# Side-chain changes in a nanobody designed against a DUF86 protein

The surface covered by the nanobody was helical, formed by stretches near the two ends of the target, a DUF86 domain-containing protein from a Planctomycetota bacterium. Isoleucines, leucines and a cysteine lay there among acidic and basic side chains. Every structure described here, and every gain, loss or tie, was estimated by computation rather than measured.

Target sequence: MNIEEIRVKIDHLCDNLEKLAVIPQGSLAEFSSDFMHVDSAIHRLQTGIQALIDVASYVAARRGLPMARTSKDILANLERAGLLPAGSTDRFAPMLAFRNRVVHLYDRVDPGIVYRILTEERGDLRNLLDELLRLLED

Starting nanobody sequence: EVQLVESGGGLVQAGGSLRLSCAASGSISSAFTVGWYRQAPGKQRVVVASIRARIIIDYSNSVKGRFTISRDNAKNTVYLQMNSLKPEDTAVYYCWLWYFGRQKYWGQGTQVTVSS

Folding the sequences together gives this model.
């Protein structure tokens, strides 16, 4: 994956973060009142998490870290190398679990889980992106 | 080749305000990261404020609540509004830009001196 492809993934992630912020989310009831709120949140979280994983994989490869078998191992390798703050992998683990659940299409995703990630954990996407951007700037 | 010129520095009493400006020969709206760092005499450079990927705004703990970074794409300028200035804010302030996939660019700096 080249640098220009990574730029496109970062642009898509930023667009997802902006749109996630404007989805009605004052309460679970408001969020769940329209299937388009829930569907948009699921799609944008899933594709945003994947874009972030792809950026992390690029950074890891650029820094000469070992090939990883899983998305979690990509983050663990970066953390072990001192490139991400201690605890970053564990903090992002719920996002990885959510993406894996959505990717398997046969599992129903509880709107309550989506709402919790949207309102309480979306900041972890932004924070990890910020860390990866710092590494790309170097 | 992108050139950056900082302005708006000077001498100010503690508690005062200054607004720094950074003009660029390249497009500010196309910059992926814009920011300000400062270097006090005998100390290392520290980033005080940045906007990354247009949506990620960060401040160092020492300036949170007192400094505000912004950009005006129409005027092609990055700003640093500095309020409630303290003597420890005395430093040379530099703006920088990063265009994705290229090197960082930064200016020659502008001196800010805060007297007690």
């Amino acid at each position: 994956m080249n640098i220009e492809e990574i730029r496109v993934k970062i642009d898509h992630l930023c667009d997802n973060l902006e749109k996630l912020a404007v989805i009605p989310q004052g309460s679970l009831a408001e969020f769940s009142s329209d299937f388009m709120h829930v569907d948009s949140a699921i799609h944008r979280l899933q594709t945003g998490i994947q874009a972030l994983i792809d950026v992390a994989s690029y950074v890891a490869a650029r820094r000469g870290l070992p090939m990883a078998r899983t998305s979690k191992d990509i983050l663990a390798n970066l953390e072990r190398a001192g490139l991400l703050p201690a605890g970053s992998t564990d903090r992002f683990a719920p996002m990885l679990a959510f993406r894996n659940r959505v990717v398997h299409l046969y599992d129903r995703v509880d709107p309550g889980i989506v709402y919790r990630i949207l309102t309480e954990e979306r900041g972890d996407l932004r924070n990890l992106l910020d860390e990866l951007l710092r590494l790309l700037e170097d | 080749e992108v050139q950056l010129v900082e302005s708006g520095g000077g001498l100010v009493q503690a508690g005062g305000s200054l607004r720094l400006s950074c003009a660029a020969s390249g497009s500010i709206s196309s910059a992926f990261t814009v920011g300000w760092y400062r270097q006090a005499p005998g100390k290392q450079r520290v980033v005080v404020a940045s906007i990354r990927a247009r949506i990620i705004i960060d401040y160092s703990n020492s300036v949170k609540g007192r400094f505000t970074i912004s950009r005006d794409n129409a005027k092609n300028t990055v700003y640093l509004q500095m309020n409630s200035l303290k003597p420890e804010d005395t430093a040379v302030y530099y703006c920088w830009l990063w265009y994705f996939g290229r090197q960082k660019y930064w200016g020659q700096g502008t001196q800010v001196t805060v007297s007690s």

Numbering is sequential along each chain and follows no antibody scheme. Each round altered the best design so far, termed the working design, and was compared with it. All changes were to the binder.

## Round 1. S30D

The CDR1 change S30D performed on a par with the starting design in silico and was not kept. Neither serine nor aspartate touched the target consistently. Elsewhere, binder K104 gained a salt bridge to target D138, without evident benefit.

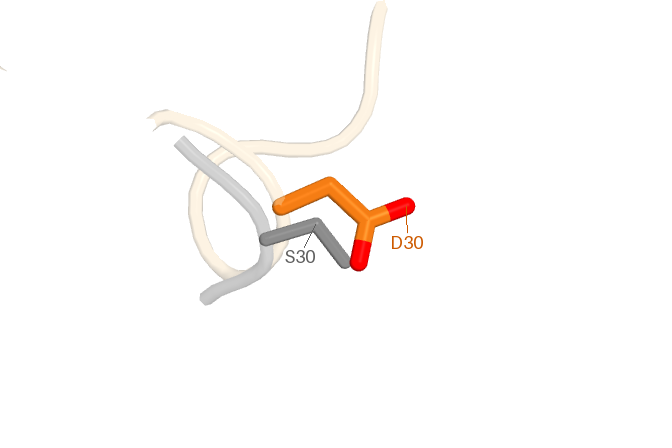
S30D, with no target residue near enough to draw; in the close-ups, old side chains are gray, new ones orange and target residues blue. Throughout, dashed lines are the polar contacts of just the one model drawn; a bond that most other predictions lack is treated as absent in the text.

## Round 2. R52G and D58Q

Together, R52G and D58Q in CDR2 underperformed severely in silico. Binder R52 had formed salt bridges with target D130 and E137 and lain against L133 and R134, while binder D58 sat near the like-charged D130. The variant could not be placed reliably on the target. Removing so well-connected an arginine was a plausible cause, although D58Q was not tested separately.

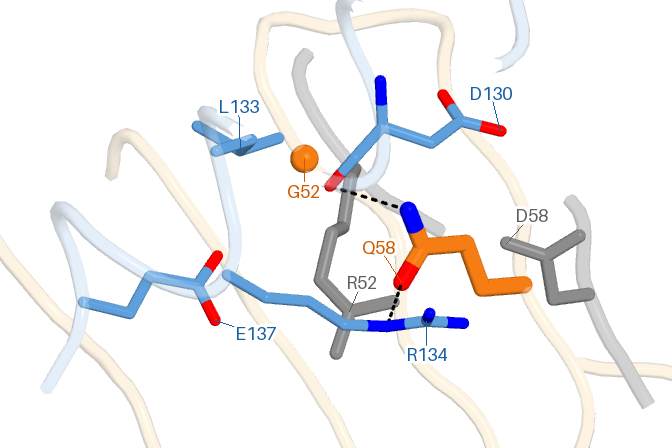
R52G and D58Q, with target D130, L133, R134 and E137.

## Round 3. R52N and K104Y

Pairing R52N with the CDR3 change K104Y also led to heavy underperformance in silico, and no dependable binding geometry emerged. Both original residues had contacted target E137. Asparagine lacks arginine's reach and neither replacement is positively charged, so either change could have left this acidic region poorly matched.

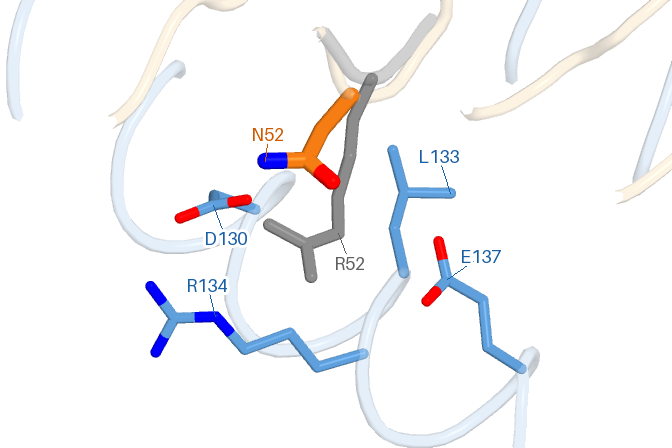
R52N, with the variant laid onto the earlier design's pose beside target D130, L133, R134 and E137.

## Round 4. R54I and F100Y

A variant carrying R54I and F100Y underperformed the working design by a wide margin. Binder R54 had paired with target E18, and F100 had rested on a largely nonpolar patch comprising target I3, I6, R7, I10 and L136. A hydroxyl might be costly to bury there, but the variant's placement was too uncertain to implicate either change.

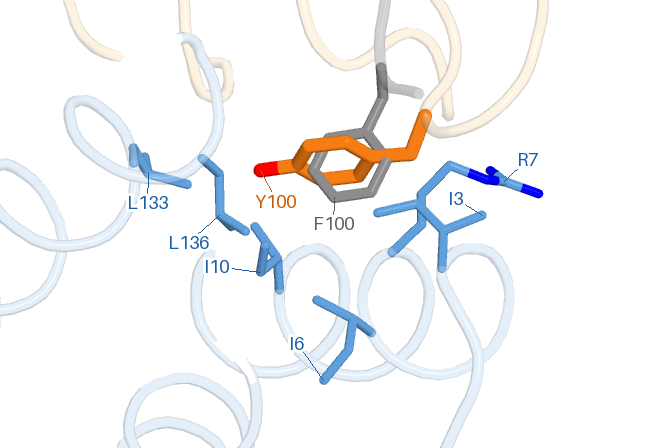
F100Y, with target I3, I6, R7, I10, L133 and L136.

## Round 5. D58N

With D58N alone, the nanobody outperformed the starting design in silico and became the working design. The CDR2 aspartate had held its negative charge close to target D130, whereas asparagine hydrogen-bonded to that residue. An amide of almost the same shape thus appeared to turn repulsion into attraction, outweighing the loss of contact between binder F100 and target I6.

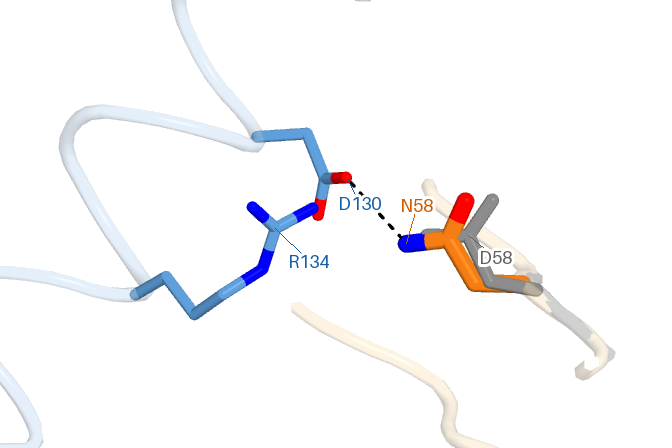
D58N, with target D130 and R134.

## Round 6. F32L and T33S

The CDR1 changes F32L and T33S jointly outperformed the working design, and both were carried forward. Leucine retained the phenylalanine's contacts with target R7 and I10 but gave up L133. Serine kept the threonine's hydrogen bond to target E137 without packing against it.

Elsewhere, the backbone of binder S30 gained a hydrogen bond to target R7, binder R54 reached target C14, and F100 exchanged target I10 for I6. Binder R52 and W96 stopped packing against E137. Smaller side chains may have let the loop settle more closely, though neither change could be credited alone.

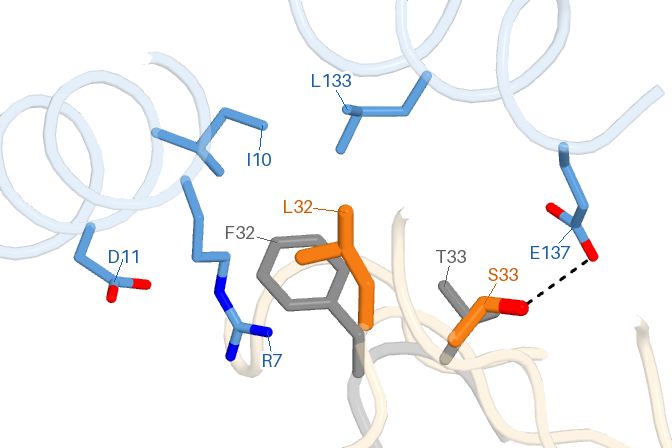
F32L and T33S, with target R7, I10, D11, L133 and E137.

## Round 7. R52L

R52L underperformed in silico. Leucine still lay against target L133 and R134 and removed the like-charge pairing with the latter, but the salt bridges to D130 and E137 were gone. This isolated change suggested that the arginine's charge was worth more than the repulsion it incurred, consistent with rounds 2 and 3.

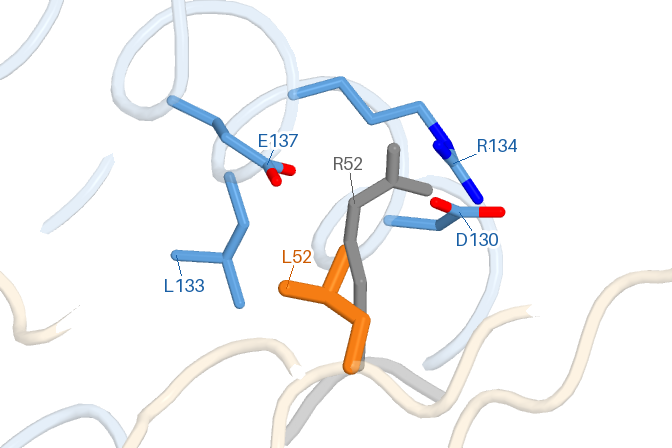
R52L, with target D130, L133, R134 and E137.

## Round 8. A53I and R54Y

Introducing A53I and R54Y into CDR2 produced a design that greatly underperformed. The alanine had only grazed the target, while isoleucine pressed against target C14, L129 and L133. Tyrosine kept the arginine's contact with C14 but lost its salt bridge to E18. Binder I55 and I56 also lost contact with target C14 and L129, respectively, suggesting that the added bulk displaced well-seated neighbours.

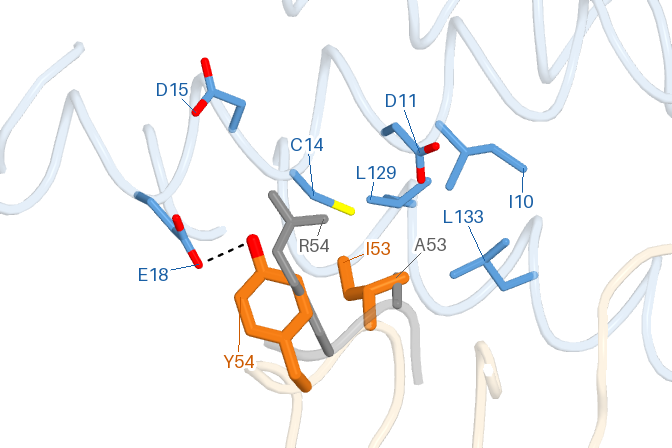
A53I and R54Y, with target I10, D11, C14, D15, E18, L129 and L133.

## Round 9. K104Y

On its own, K104Y underperformed sharply in silico. In the working design, this CDR3 lysine both lay against target E137 and formed a salt bridge with it. Tyrosine preserved the packing but offered only a neutral hydrogen bond. The glutamate therefore seemed to favor a flexible, positively charged partner at this position.

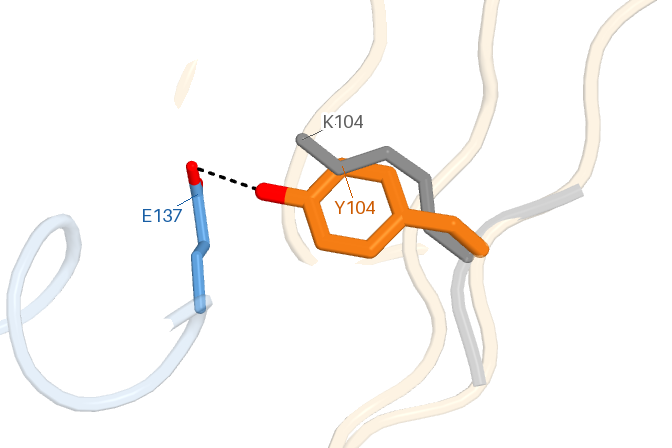
K104Y, with target E137.

## Round 10. S30N and R54K

The combination of S30N and R54K matched the working design in silico and was not adopted. Asparagine preserved the hydrogen bond to target R7, as expected for a bond made by the binder's backbone. Lysine held neither of the arginine's contacts, with target C14 and E18. The E18 salt bridge thus appeared dispensable, at least when position 54 remained basic.

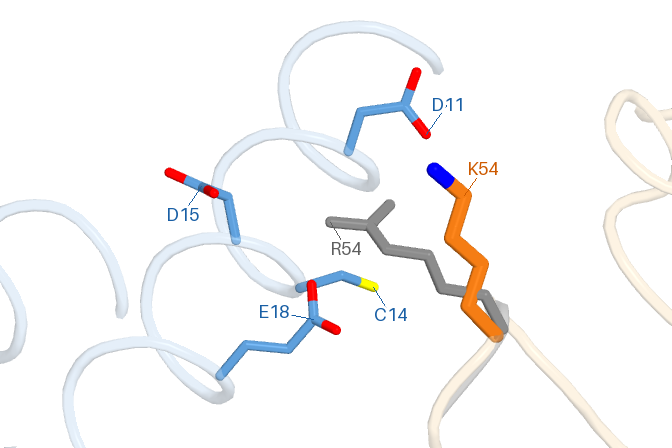
R54K, with target D11, C14, D15 and E18.

## Round 11. I55Y

The single CDR2 change I55Y markedly underperformed. Tyrosine touched the same target residues as isoleucine, C14, L17 and E18, so the local contacts did not explain the result. The hydrogen bond from binder S30 to target R7 disappeared, however, hinting that the larger ring disturbed how the nanobody sat.

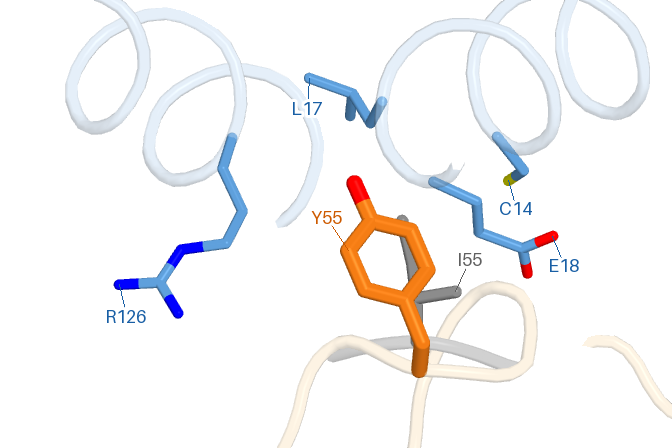
I55Y, with target C14, L17, E18 and R126.

## Round 12. W98H

Substantial underperformance in silico followed the CDR3 change W98H. Tryptophan had covered target L136 and E137, but histidine reached only E137. Contacts shifted in CDR1 too, where S30 lost its bond to target R7 and L32 moved from target I10 to E137. The smaller, more polar ring probably could not replace the indole's broad nonpolar face.

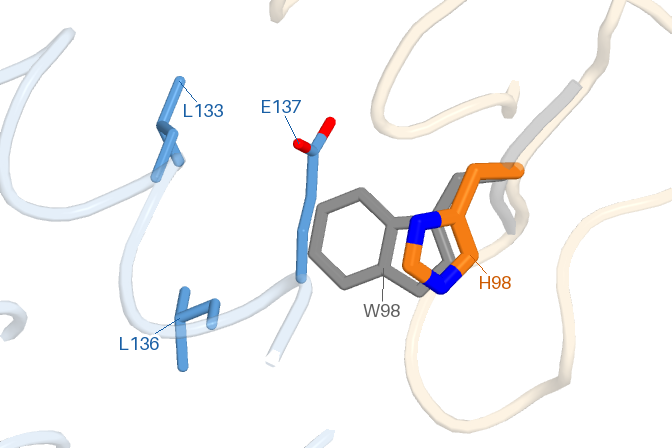
W98H, with target L133, L136 and E137.

## Round 13. S30G and F100K

When S30G and F100K were made together, the design underperformed by a large margin. Glycine only brushed target R7, losing the backbone hydrogen bond. Phenylalanine had contacted target I3, I6, R7, Y58 and L136, whereas lysine found no lasting partner. A positive charge probably suited this nonpolar, arginine-flanked patch poorly, although glycine's flexibility may also have contributed.

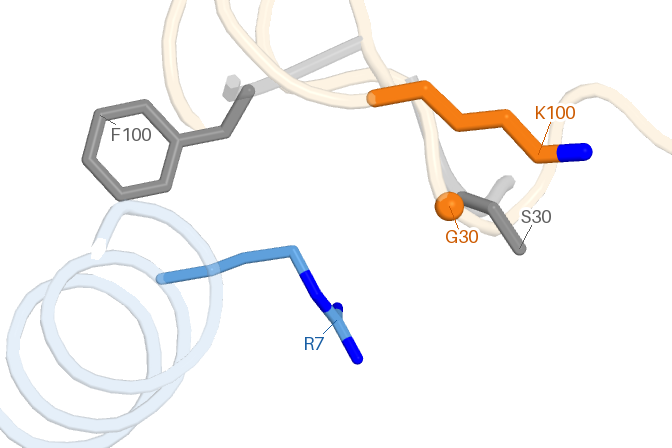
F100K and S30G, with the old binder laid onto the new pose beside target R7.

## Round 14. S30D and F100L

S30D combined with F100L outperformed the working design in silico, and both changes were retained. Aspartate maintained the backbone hydrogen bond to target R7. Leucine stayed against target I3, I6 and R7 while relinquishing Y58 and L136.

The contacts alone did not explain the gain. Leucine may have fitted more easily than a rigid ring, or aspartate may have complemented the nearby arginine. S30D had been neutral in round 1, but before CDR1 was altered, so the credit remained undivided.

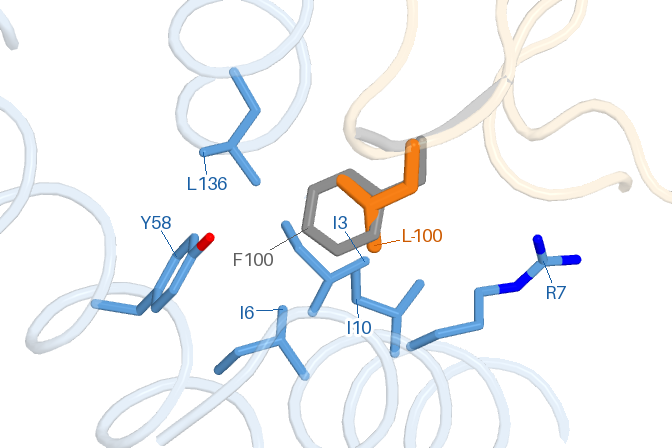
F100L, with target I3, I6, R7, I10, Y58 and L136.

## Round 15. I55Y and W96K

Combining I55Y with the CDR3 change W96K gave a variant that underperformed. Tyrosine contacted target C14 and L17 but no longer E18. Lysine replaced the tryptophan's hydrogen bond to target E137 with a salt bridge, while binder K104 lost its own, so the glutamate merely switched partners. Given round 11, the tyrosine could have accounted for the decline, leaving the effect of W96K unresolved.

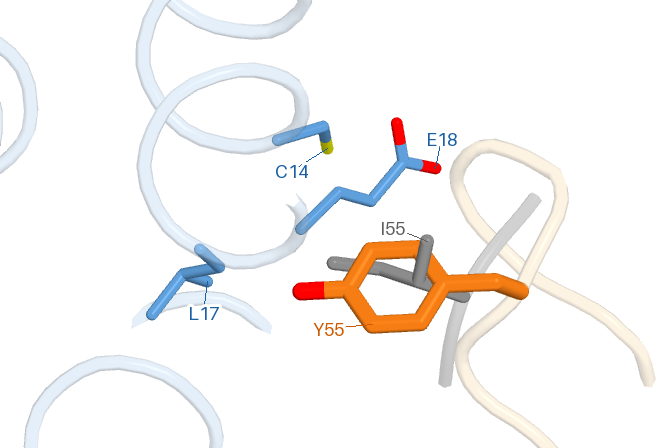
I55Y, with target C14, L17 and E18.

## Round 16. I57D and L100E

The pair I57D and L100E underperformed in silico. Aspartate lost the isoleucine's marginal contact with target R126. Glutamate formed a salt bridge with target R7 and still touched I3, but left I6. The new ion pair may not have repaid the cost of placing a charge on a nonpolar patch, though I57D could also have been responsible.

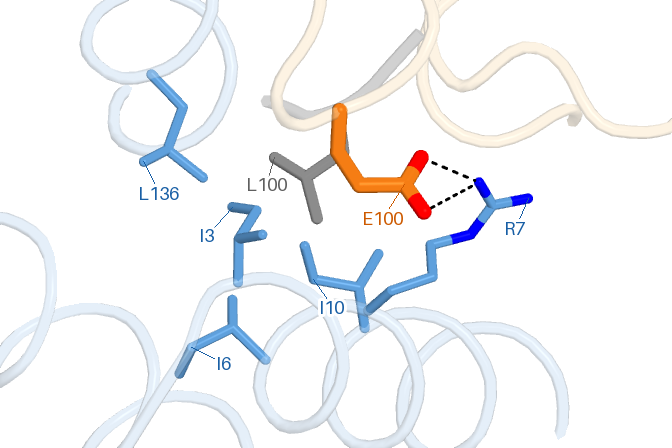
L100E, with target I3, I6, R7, I10 and L136.

## Round 17. A53Y and R54W

With A53Y and R54W, the nanobody underperformed drastically. Tyrosine extended well beyond the alanine, lying against target I10, D11 and C14 and hydrogen-bonding to D11. Tryptophan lost the salt bridge to target E18 and made no consistent contact. Since round 10 had tolerated losing that bridge, crowding or the loss of positive charge seemed likelier explanations, here as in round 8.

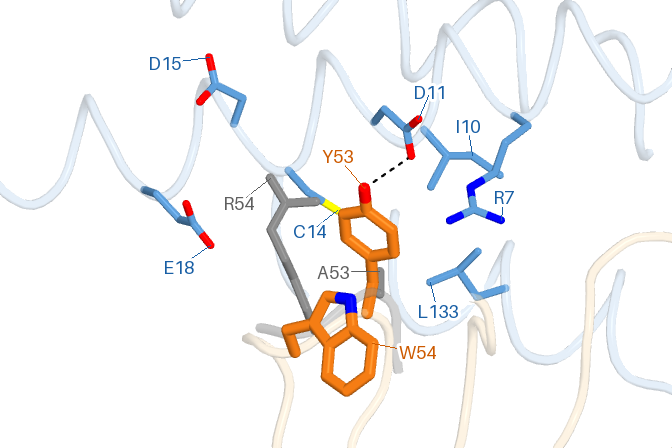
A53Y and R54W, with target R7, I10, D11, C14, D15, E18 and L133.

## Round 18. I55W and W98R

I55W together with W98R strongly underperformed in silico. The new tryptophan kept the isoleucine's contacts, reached target R126 and hydrogen-bonded to E18. Arginine bonded to the backbone of target E137 but left L136. Meanwhile, binder L32 moved from target R7 and I10 to L136 and E137, and binder I56 lost R126. Both changes resembled earlier unfavorable ones, and either could have unsettled the interface.

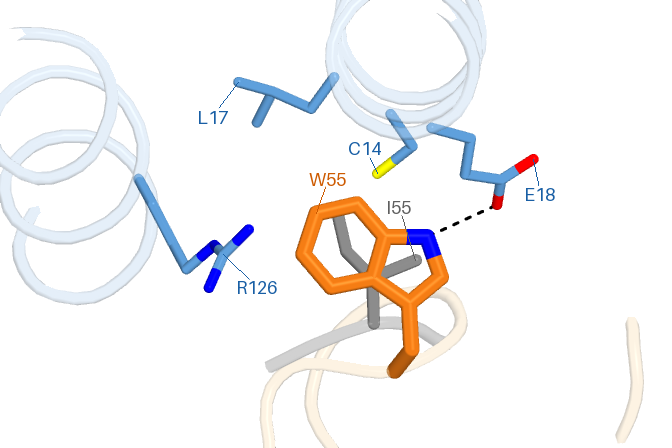
I55W, with target C14, L17, E18 and R126.

## The final design and the target's preferences

The best design overall came from round 14 and carried S30D, F32L, T33S, D58N and F100L. It far outperformed the starting nanobody in silico, and its interface was predicted with confidence.

Final nanobody sequence: EVQLVESGGGLVQAGGSLRLSCAASGSISDALSVGWYRQAPGKQRVVVASIRARIIINYSNSVKGRFTISRDNAKNTVYLQMNSLKPEDTAVYYCWLWYLGRQKYWGQGTQVTVSS

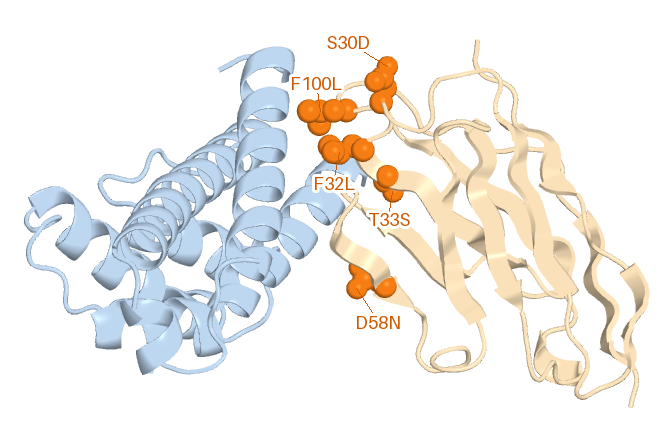
The whole final complex, with the target pale blue, the binder pale orange and side chains that differ from the start as orange spheres.

Around target D130 and E137, the predictions favored positive and neutral polar partners. Binder R52 bridged both acids, K104 paired with E137, S33 and W96 donated hydrogen bonds to E137, and N58 served D130 better than an aspartate had.

On the nonpolar surface, they favored moderately sized aliphatic side chains: binder L32 and L100 around target R7 and the nearby isoleucines, and I55 on target C14 and L17. Binder I56, never varied, covered target R126, L129 and D130. Position 98 was the exception, preferring a large tryptophan over target L136. Position 30 met target R7 through its backbone and accepted serine, asparagine or aspartate, while position 54 accepted arginine or lysine.

The predictions argued against removing the positive charge at binder position 52 or 104, placing an acid at 58, or putting an aromatic ring at 55. Less certainly, because these were tested only in pairs, they disfavored a charge at 100 and bulky hydrophobic residues at 53 and 54. Extra contacts were no guarantee of improvement, particularly when they came at the expense of existing ones.